Student: The target is a glutaredoxin from Bacillota, with this sequence: MKKITAFYLTGCPYCANAKKALKDLIAENPEYGKVEIDWIEETQHPDLVAGHQYYYDPSMFDGFHKLYEAQPGESFEETKANVRRVLDYALKY

The starting nanobody, numbered sequentially along its chain, is: QVQLQESGGGLVQPGGSLRLSCAASGTISEIFYMGWYRQAPGKERELVASIFYDGTTNYAESVEGRFTISRDNVKNTLYLQMNSLKPEDTAMYYCRDGHYRSWGQGTQVTVSS

Here is the predicted structure of the unmutated complex.
């Protein structure tokens, strides 16, 4: 099972949507609650952000491998589908 | 890449007002996020206010109701209107973009009687 790193910004609506989507997904399938996600606020931890290539928040990684990066205009349903794919990835490996 | 330059800082008495500007050297029309941060001597840099591409704003609790963030996509400029200033607002103020994660050089705000 892979540990996930999620970079976010305080006050970001896409970050809020991803966190809500995560909560909804765990309620639908408790196995998703087994996935460890380390939420890192990017302005407070520039040393942890170093070496990760992304432009939008949130962005989710396995090590330095980007699994998901939010895009401007992304709907909640699109965000939920993307977060589900990250969780499925983490459970599979 | 984008370069950011803050201006509008200065010395002001408690209860006074200042308007900070952050001029961008390039187009900011599609920038996902811009924010104002501040750092007082010996303290961590903290978020003051932010604005997202969809107009969503966020404020630190200590400044809510007193500060207003806005941006002008025509002038490629971010603003911070600061009213009812207090001595605890004394800090170096920085603007930041979330696309390139660039910081400006900062502008000093000093609130003292």
């Amino acid at each position: 099972m892979k540990k996930i790193t999620a970079f976010y910004l305080t006050g970001c609506p896409y970050c809020a949507n991803a966190k809500k989507a995560l909560k909804d997904l765990i309620a639908e399938n408790p196995e998703y609650g087994k996935v460890e996600i380390d939420w890192i606020e990017e302005t407070q931890h520039p040393d942890l952000v170093a070496g990760h290539q992304y432009y939008y928040d949130p962005s989710m990684f396995d090590g330095f491998h980007k699994l998901y990066e939010a895009q401007p205009g992304e709907s909640f349903e699109e965000t939920k589908a993307n977060v589900r794919r990250v969780l499925d990835y983490a459970l599979k490996y | 890449q984008v370069q950011l330059q803050e201006s509008g800082g200065g010395l002001v008495q408690p209860g006074g007002s200042l308007r900070l500007s952050c001029a961008a050297s390039g187009t900011i029309s599609e920038i996902f996020y811009m924010g104002w941060y501040r750092q007082a001597p010996g303290k961590e840099r903290e978020l003051v206010a932010s604005i997202f591409y969809d107009g969503t704003t966020n404020y630190a609790e200590s400044v809510e109701g007193r500060f207003t963030i806005s941006r002008d996509n025509v002038k490629n400029t971010l603003y911070l209107q600061m009213n009812s200033l207090k001595p605890e607002d004394t800090a170096m103020y920085y603007c930041r973009d979330g696309h390139y994660r660039s910081w400006g050089q900062g502008t000093q705000v000093t609130v003292s009687s």

Tutor: All structures and outcomes here are computed predictions, untested by experiment.

Student: What happens in the first trial, F52A? The binder's F52, in CDR2, lies against target G11, C12 and P13.

Tutor: It comes out behind the starting design in the prediction. The variant has no reliable placement on the target, probably because alanine's methyl cannot cover that loop and proline as a phenyl ring does.

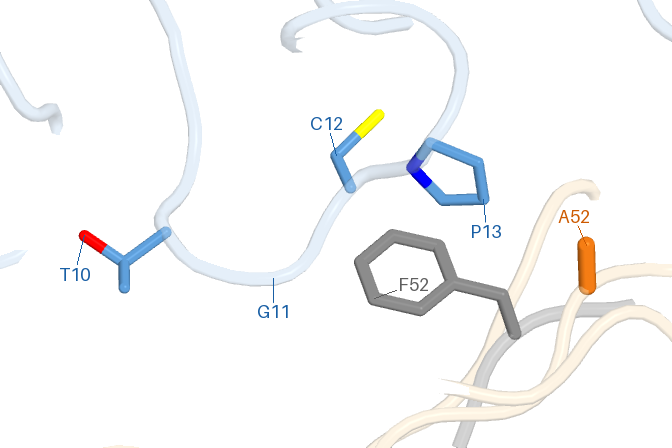
F52A beside target T10, G11, C12 and P13, with the old side chain gray, the new one orange and target residues blue. The close-ups each come from a single predicted structure, whose polar contacts are dashed; only those that persist from model to model count as bonds in the text.

Student: What about F32L, F52S and G98K together? Besides F52's contacts, F32 in CDR1 meets target C12, Y14, Y56 and D57, while G98 in CDR3 grazes target Y55.

Tutor: This also falls behind the start. Its position on the target is uncertain. Losing aromatic rings may matter, but no single change can be blamed.

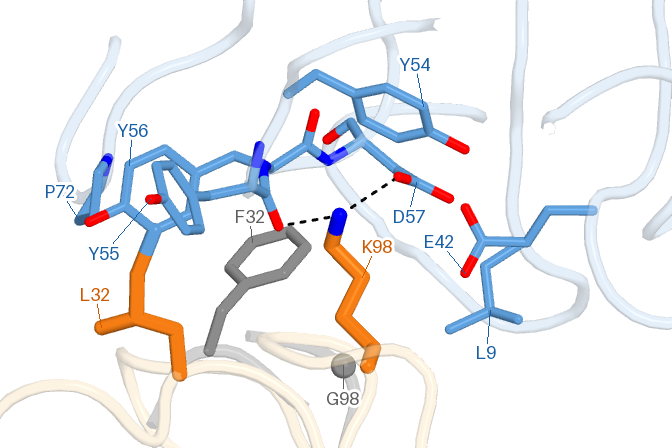
F32L and G98K with target L9, E42, Y54, Y55, Y56, D57 and P72.

Student: Suppose F32Y comes with R96M? R96, in CDR3, forms a salt bridge with target E42 and touches target T43.

Tutor: The prediction puts it level with the start, which stays. Y32 contacts target Y56 and hydrogen-bonds to target D57, including its backbone. M96 loses the salt bridge and only brushes target L9 and T43. Binder Y100, R101 and W103 gain contacts, so gains and losses may cancel.

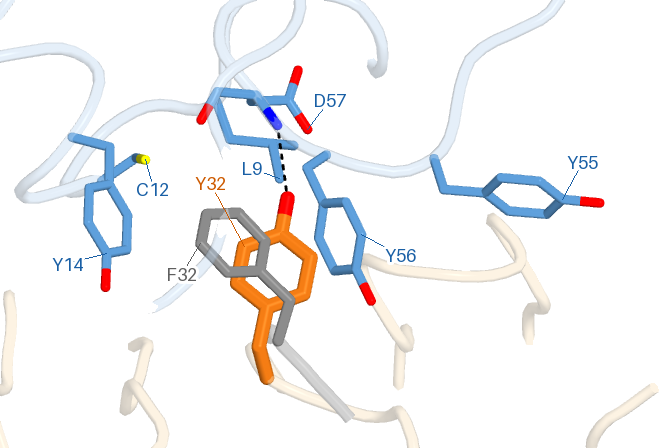
F32Y with target L9, C12, Y14, Y55, Y56 and D57.

Student: And Y53W? This CDR2 tyrosine touches target Y14 and P72, hydrogen-bonding to Y14 and the backbone of G73.

Tutor: Another tie, so the start remains. W53 rests on target P72 and G73 without those hydrogen bonds, and binder W103 reaches target T43. A broad ring against proline may make up for the lost polar contacts.

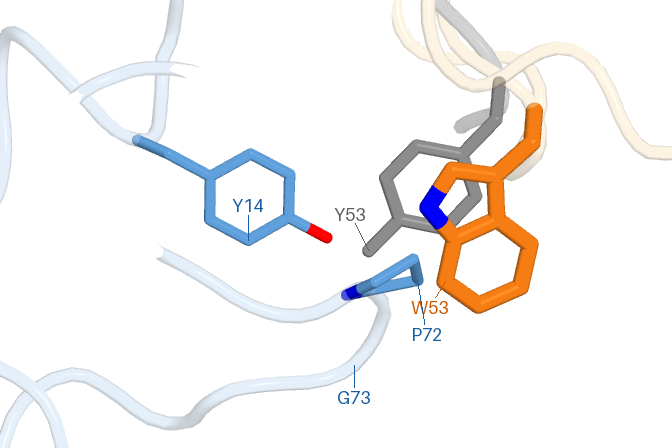
Y53W with target Y14, P72 and G73.

Student: How do E30G, Y33L and N58I fare? In CDR1, E30 has no lasting contact and Y33 touches target L9; in CDR2, N58 meets target G11.

Tutor: They come out behind the start. No dependable binding arrangement emerges, so there are no contacts to show which change hurts.

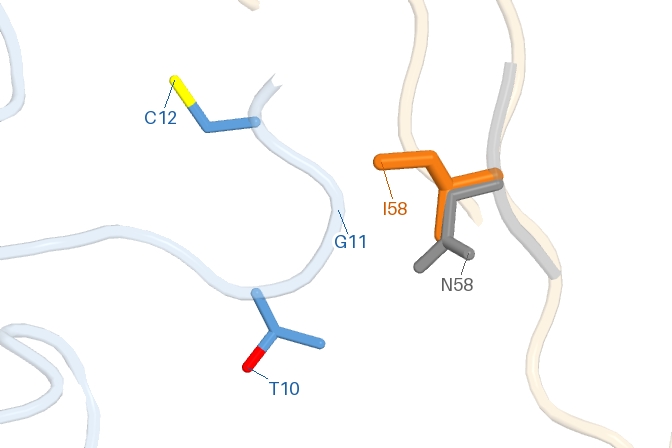
N58I, laid onto the earlier design's pose, with target T10, G11 and C12.

Student: Then F32A with Y33W, changing the ring beside target C12, Y14, Y56 and D57 and the one on target L9?

Tutor: The start stays ahead in the prediction. The variant's placement is unclear. Alanine could leave a gap, or tryptophan could crowd its surroundings.

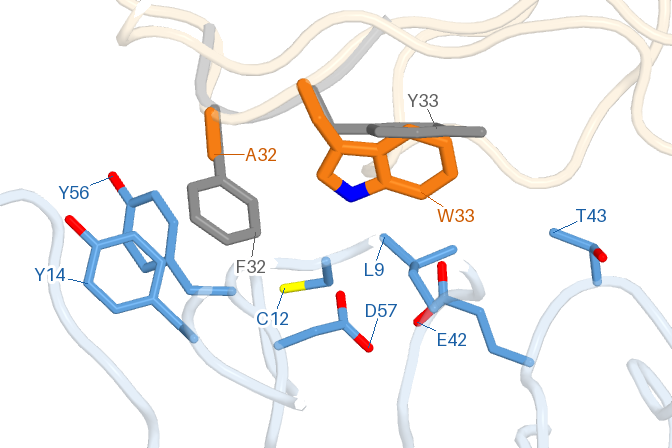
F32A and Y33W, laid onto the earlier design's pose, with target L9, C12, Y14, E42, T43, Y56 and D57.

Student: What if F52A joins T57S and N58I? F52 and N58 both meet target G11, while neighboring T57 has no regular contact.

Tutor: That trails the start as well. It finds no convincing fit, as with F52A alone, so the other changes evidently do not replace the missing ring.

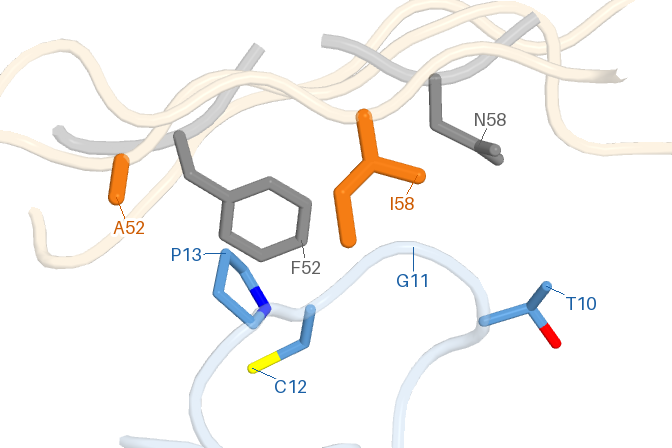
F52A and N58I with target T10, G11, C12 and P13.

Student: What does G98N do, at the CDR3 glycine that grazes target Y55?

Tutor: It comes out ahead in the prediction and becomes the best design so far. N98 reaches target L9, while binder R101 gains target E42 and binder W103 gains target T43. Binder F32 loses target C12, Y14 and Y56. A modest side chain may fill space that glycine leaves empty, shifting contact toward CDR3.

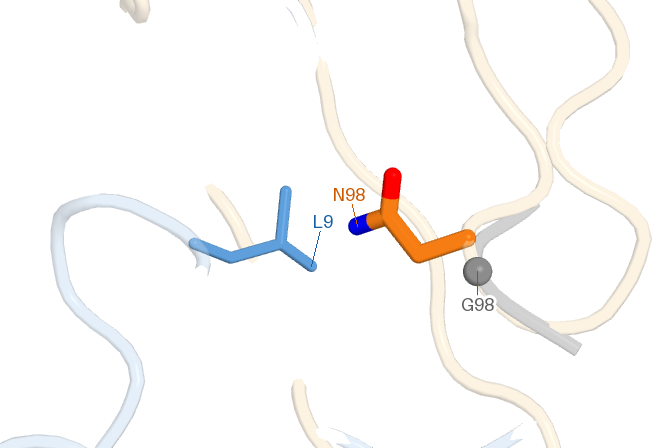
G98N with target L9.

Student: On that design, what about Y53H? Y53 now touches target Y14, Y56 and P72.

Tutor: The prediction drops it far behind the best design so far. It has no settled position. Since tryptophan was tolerated earlier, histidine may be too small and polar for this patch of rings.

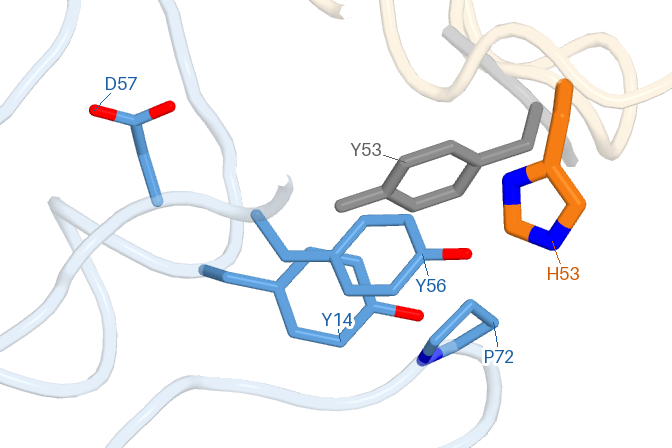
Y53H with target Y14, Y56, D57 and P72.

Student: And N98K, replacing the asparagine against target L9?

Tutor: That lands far behind too. The complex is uncertain, but a long, charged lysine plausibly fits poorly beside leucine, where the shorter, neutral asparagine has room.

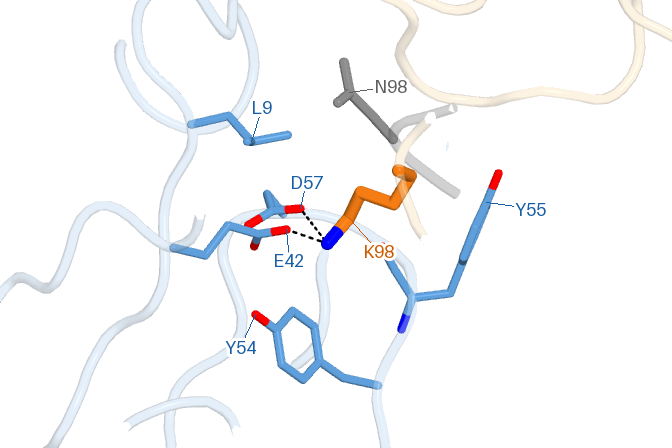
N98K with target L9, E42, Y54, Y55 and D57.

Student: Consider F52Y, N58H and R101V. F52 covers target C12 and P13, and N58 meets target G11. R101, in CDR3, touches target E42 and Y54 and hydrogen-bonds to Y54's backbone.

Tutor: Together they come out far behind the G98N design. No placement is trustworthy. Valine cannot supply arginine's reach or side-chain hydrogen bond, though either other change could contribute.

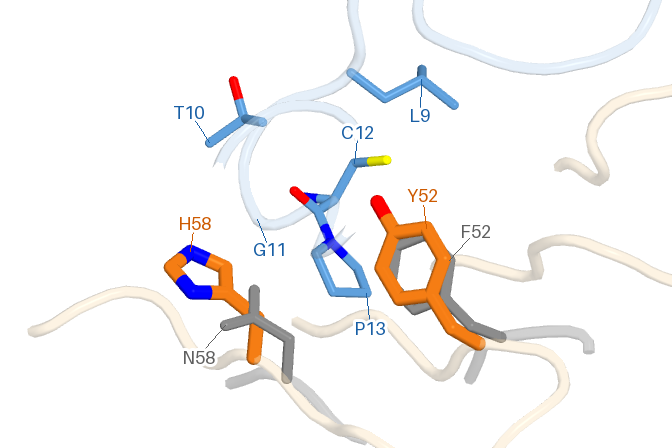
F52Y and N58H with target L9, T10, G11, C12 and P13.

Student: How about Y33W alone? Y33 now contacts target L9 and hydrogen-bonds to target D57.

Tutor: The best design so far stays well ahead. The variant cannot be placed with confidence, and the likely difficulty is tryptophan's bulk.

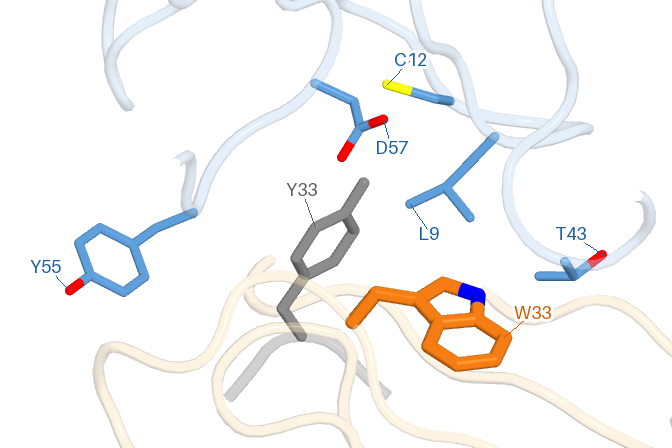
Y33W with target L9, C12, T43, Y55 and D57.

Student: And Y33F, at that same tyrosine by target L9 and D57?

Tutor: It comes out behind in the prediction. F33 touches target L9, G11 and C12 but lacks the hydrogen bond, and binder Y53 loses target Y14. If a ring sits here, it may need the hydroxyl to suit the nearby aspartate.

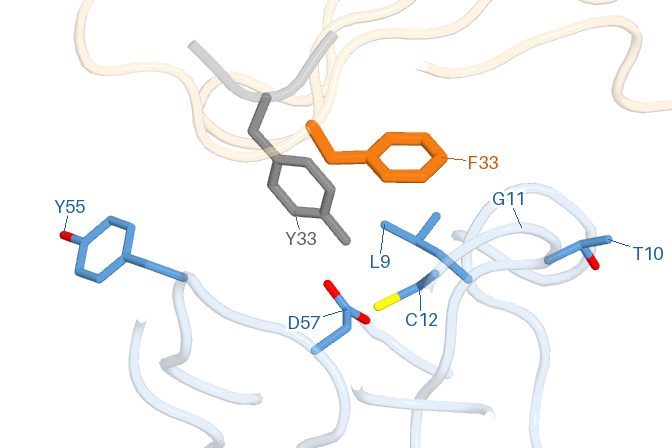
Y33F with target L9, T10, G11, C12, Y55 and D57.

Student: What happens with I31L, Y33N and N58F? I31, in CDR1, touches target P72, Y33 meets target L9 and D57, and N58 meets target G11.

Tutor: This comes out far ahead and becomes the best design so far, keeping N98. Neither L31 nor N33 holds a lasting contact, so Y33's hydrogen bond is dispensable in this combination. F58 spans target T10 and G11, and binder T56 gains target P13. Binder R45 loses a backbone hydrogen bond to target Q44, and binder W103 leaves target T43. Glycine exposes backbone that may suit a flat ring, and a smaller residue 33 may ease the fit, but no change earns the credit alone.

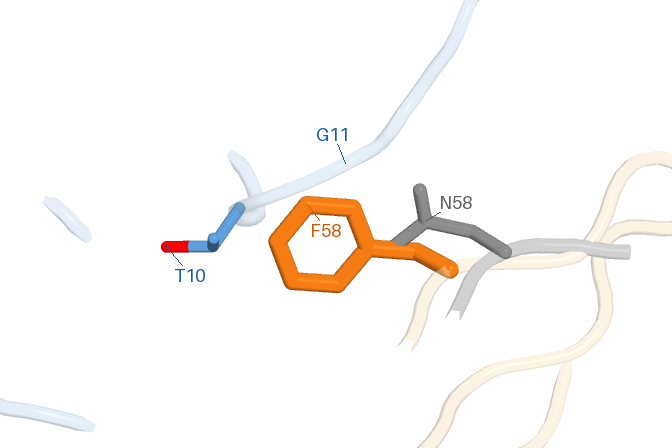
N58F with target T10 and G11.

Student: From there, what about H99V? This CDR3 histidine lies against target Y55 and Y56.

Tutor: The prediction is about even, and H99 is kept. Valine touches the same tyrosines, although binder R101 loses target V49. Simple packing seems sufficient here, without histidine's polar ring.

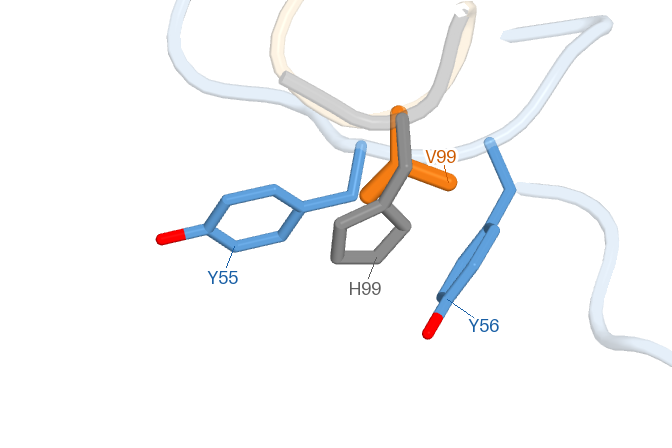
H99V with target Y55 and Y56.

Student: And L31V with F58Y? L31 has no consistent contact, and F58 covers target T10 and G11.

Tutor: The pair comes out ahead and is carried forward as the best design so far. V31 still makes no steady contact, and Y58 covers the same residues. The contacts do not explain the gain or show which change brings it.

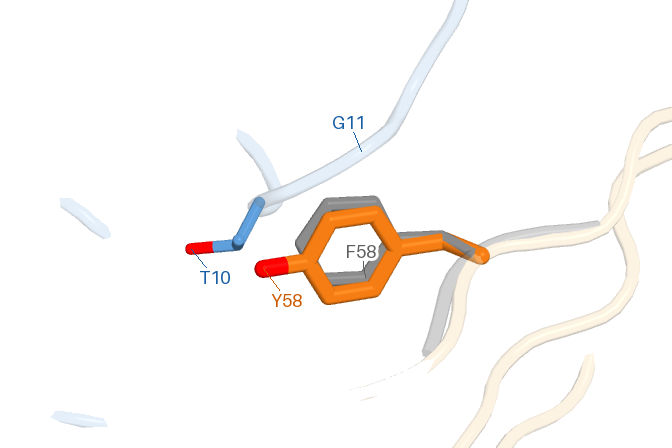
F58Y with target T10 and G11.

Student: What of Y53H with R101V? Y53 now touches target Y56 and P72; R101 reaches target E42, V49 and Y54, including that backbone hydrogen bond.

Tutor: They fall far behind the best design so far. The binder's position becomes uncertain. Y53H already did badly alone, so valine's share is unknown.

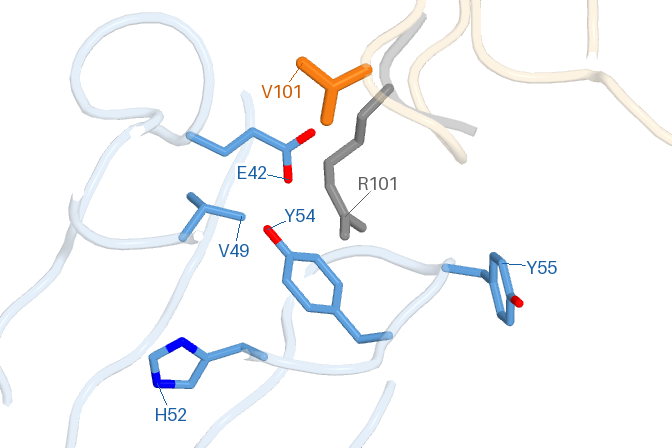
R101V, laid onto the earlier design's pose, with target E42, V49, H52, Y54 and Y55.

Student: How does Y100L do? This CDR3 tyrosine rests against target Y55.

Tutor: It comes out behind in the prediction. Leucine still touches target Y55, so the contacts give no clear reason; perhaps a flat ring fits against that tyrosine better than a branched chain.

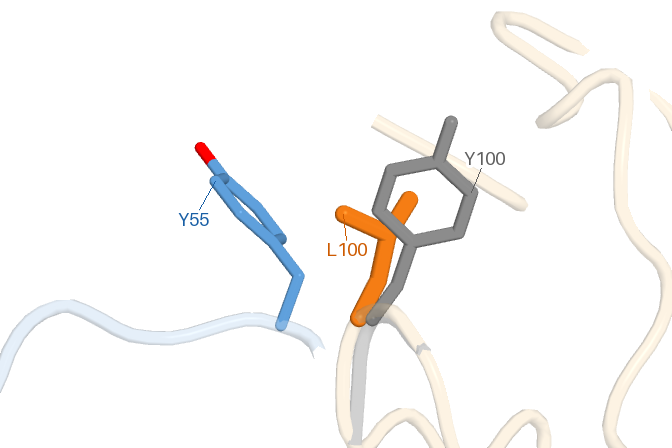
Y100L with target Y55.

Student: And F52Q with R96E? F52 now covers target L9, G11, C12 and P13, while R96 touches target T43 and forms its salt bridge with target E42.

Tutor: The prediction leaves this far behind. There is no reliable arrangement to inspect. Glutamine removes the ring, and glutamate would face a like charge at target E42; either could be responsible.

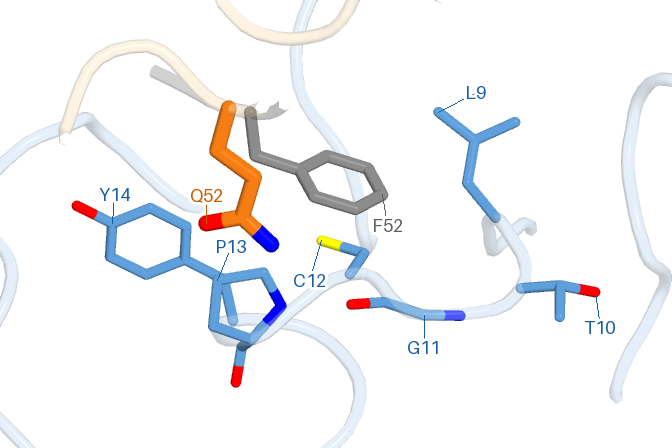
F52Q, laid onto the earlier design's pose, with target L9, T10, G11, C12, P13 and Y14.

Student: Which design is best overall?

Tutor: The one carrying I31V, Y33N, N58Y and G98N. It comes out far ahead of the start, with a confidently predicted interface. Its sequence is: QVQLQESGGGLVQPGGSLRLSCAASGTISEVFNMGWYRQAPGKERELVASIFYDGTTYYAESVEGRFTISRDNVKNTLYLQMNSLKPEDTAMYYCRDNHYRSWGQGTQVTVSS

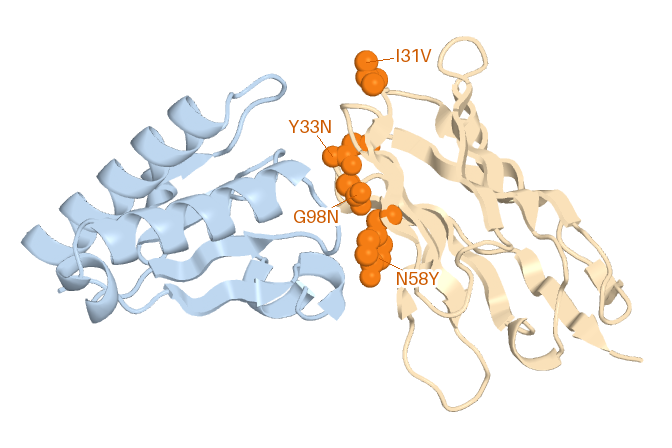
The whole final complex, with the target pale blue, the binder pale orange and side chains that differ from the start as orange spheres.

Student: So what does this target want from a binder?

Tutor: The predictions favor aromatic cover from CDR2: F52 over target L9, G11, C12 and P13, Y58 over target T10 and G11, and a large ring at binder 53 by target Y56 and P72. Binder T56 adds contact with target P13, while framework Y37 and L47 meet target T43 and T10.

In CDR3, they favor a modest, neutral N98 against target L9 and the ring of Y100 against target Y55. Binder 99 accepts histidine or valine beside target Y55 and Y56. R96 supplies the salt bridge to target E42, though a variant with methionine there tied, and R101 reaches target E42, V49 and the backbone of Y54. Neither arginine is changed alone, so their individual importance is uncertain.

The predictions disfavor alanine at binder 52, histidine at 53, lysine at 98, leucine at 100, and tryptophan or phenylalanine at 33, where the best design has a small polar residue. Every other replacement tried for F52 also falls behind, as do variants with R96E or R101V, but always alongside other changes.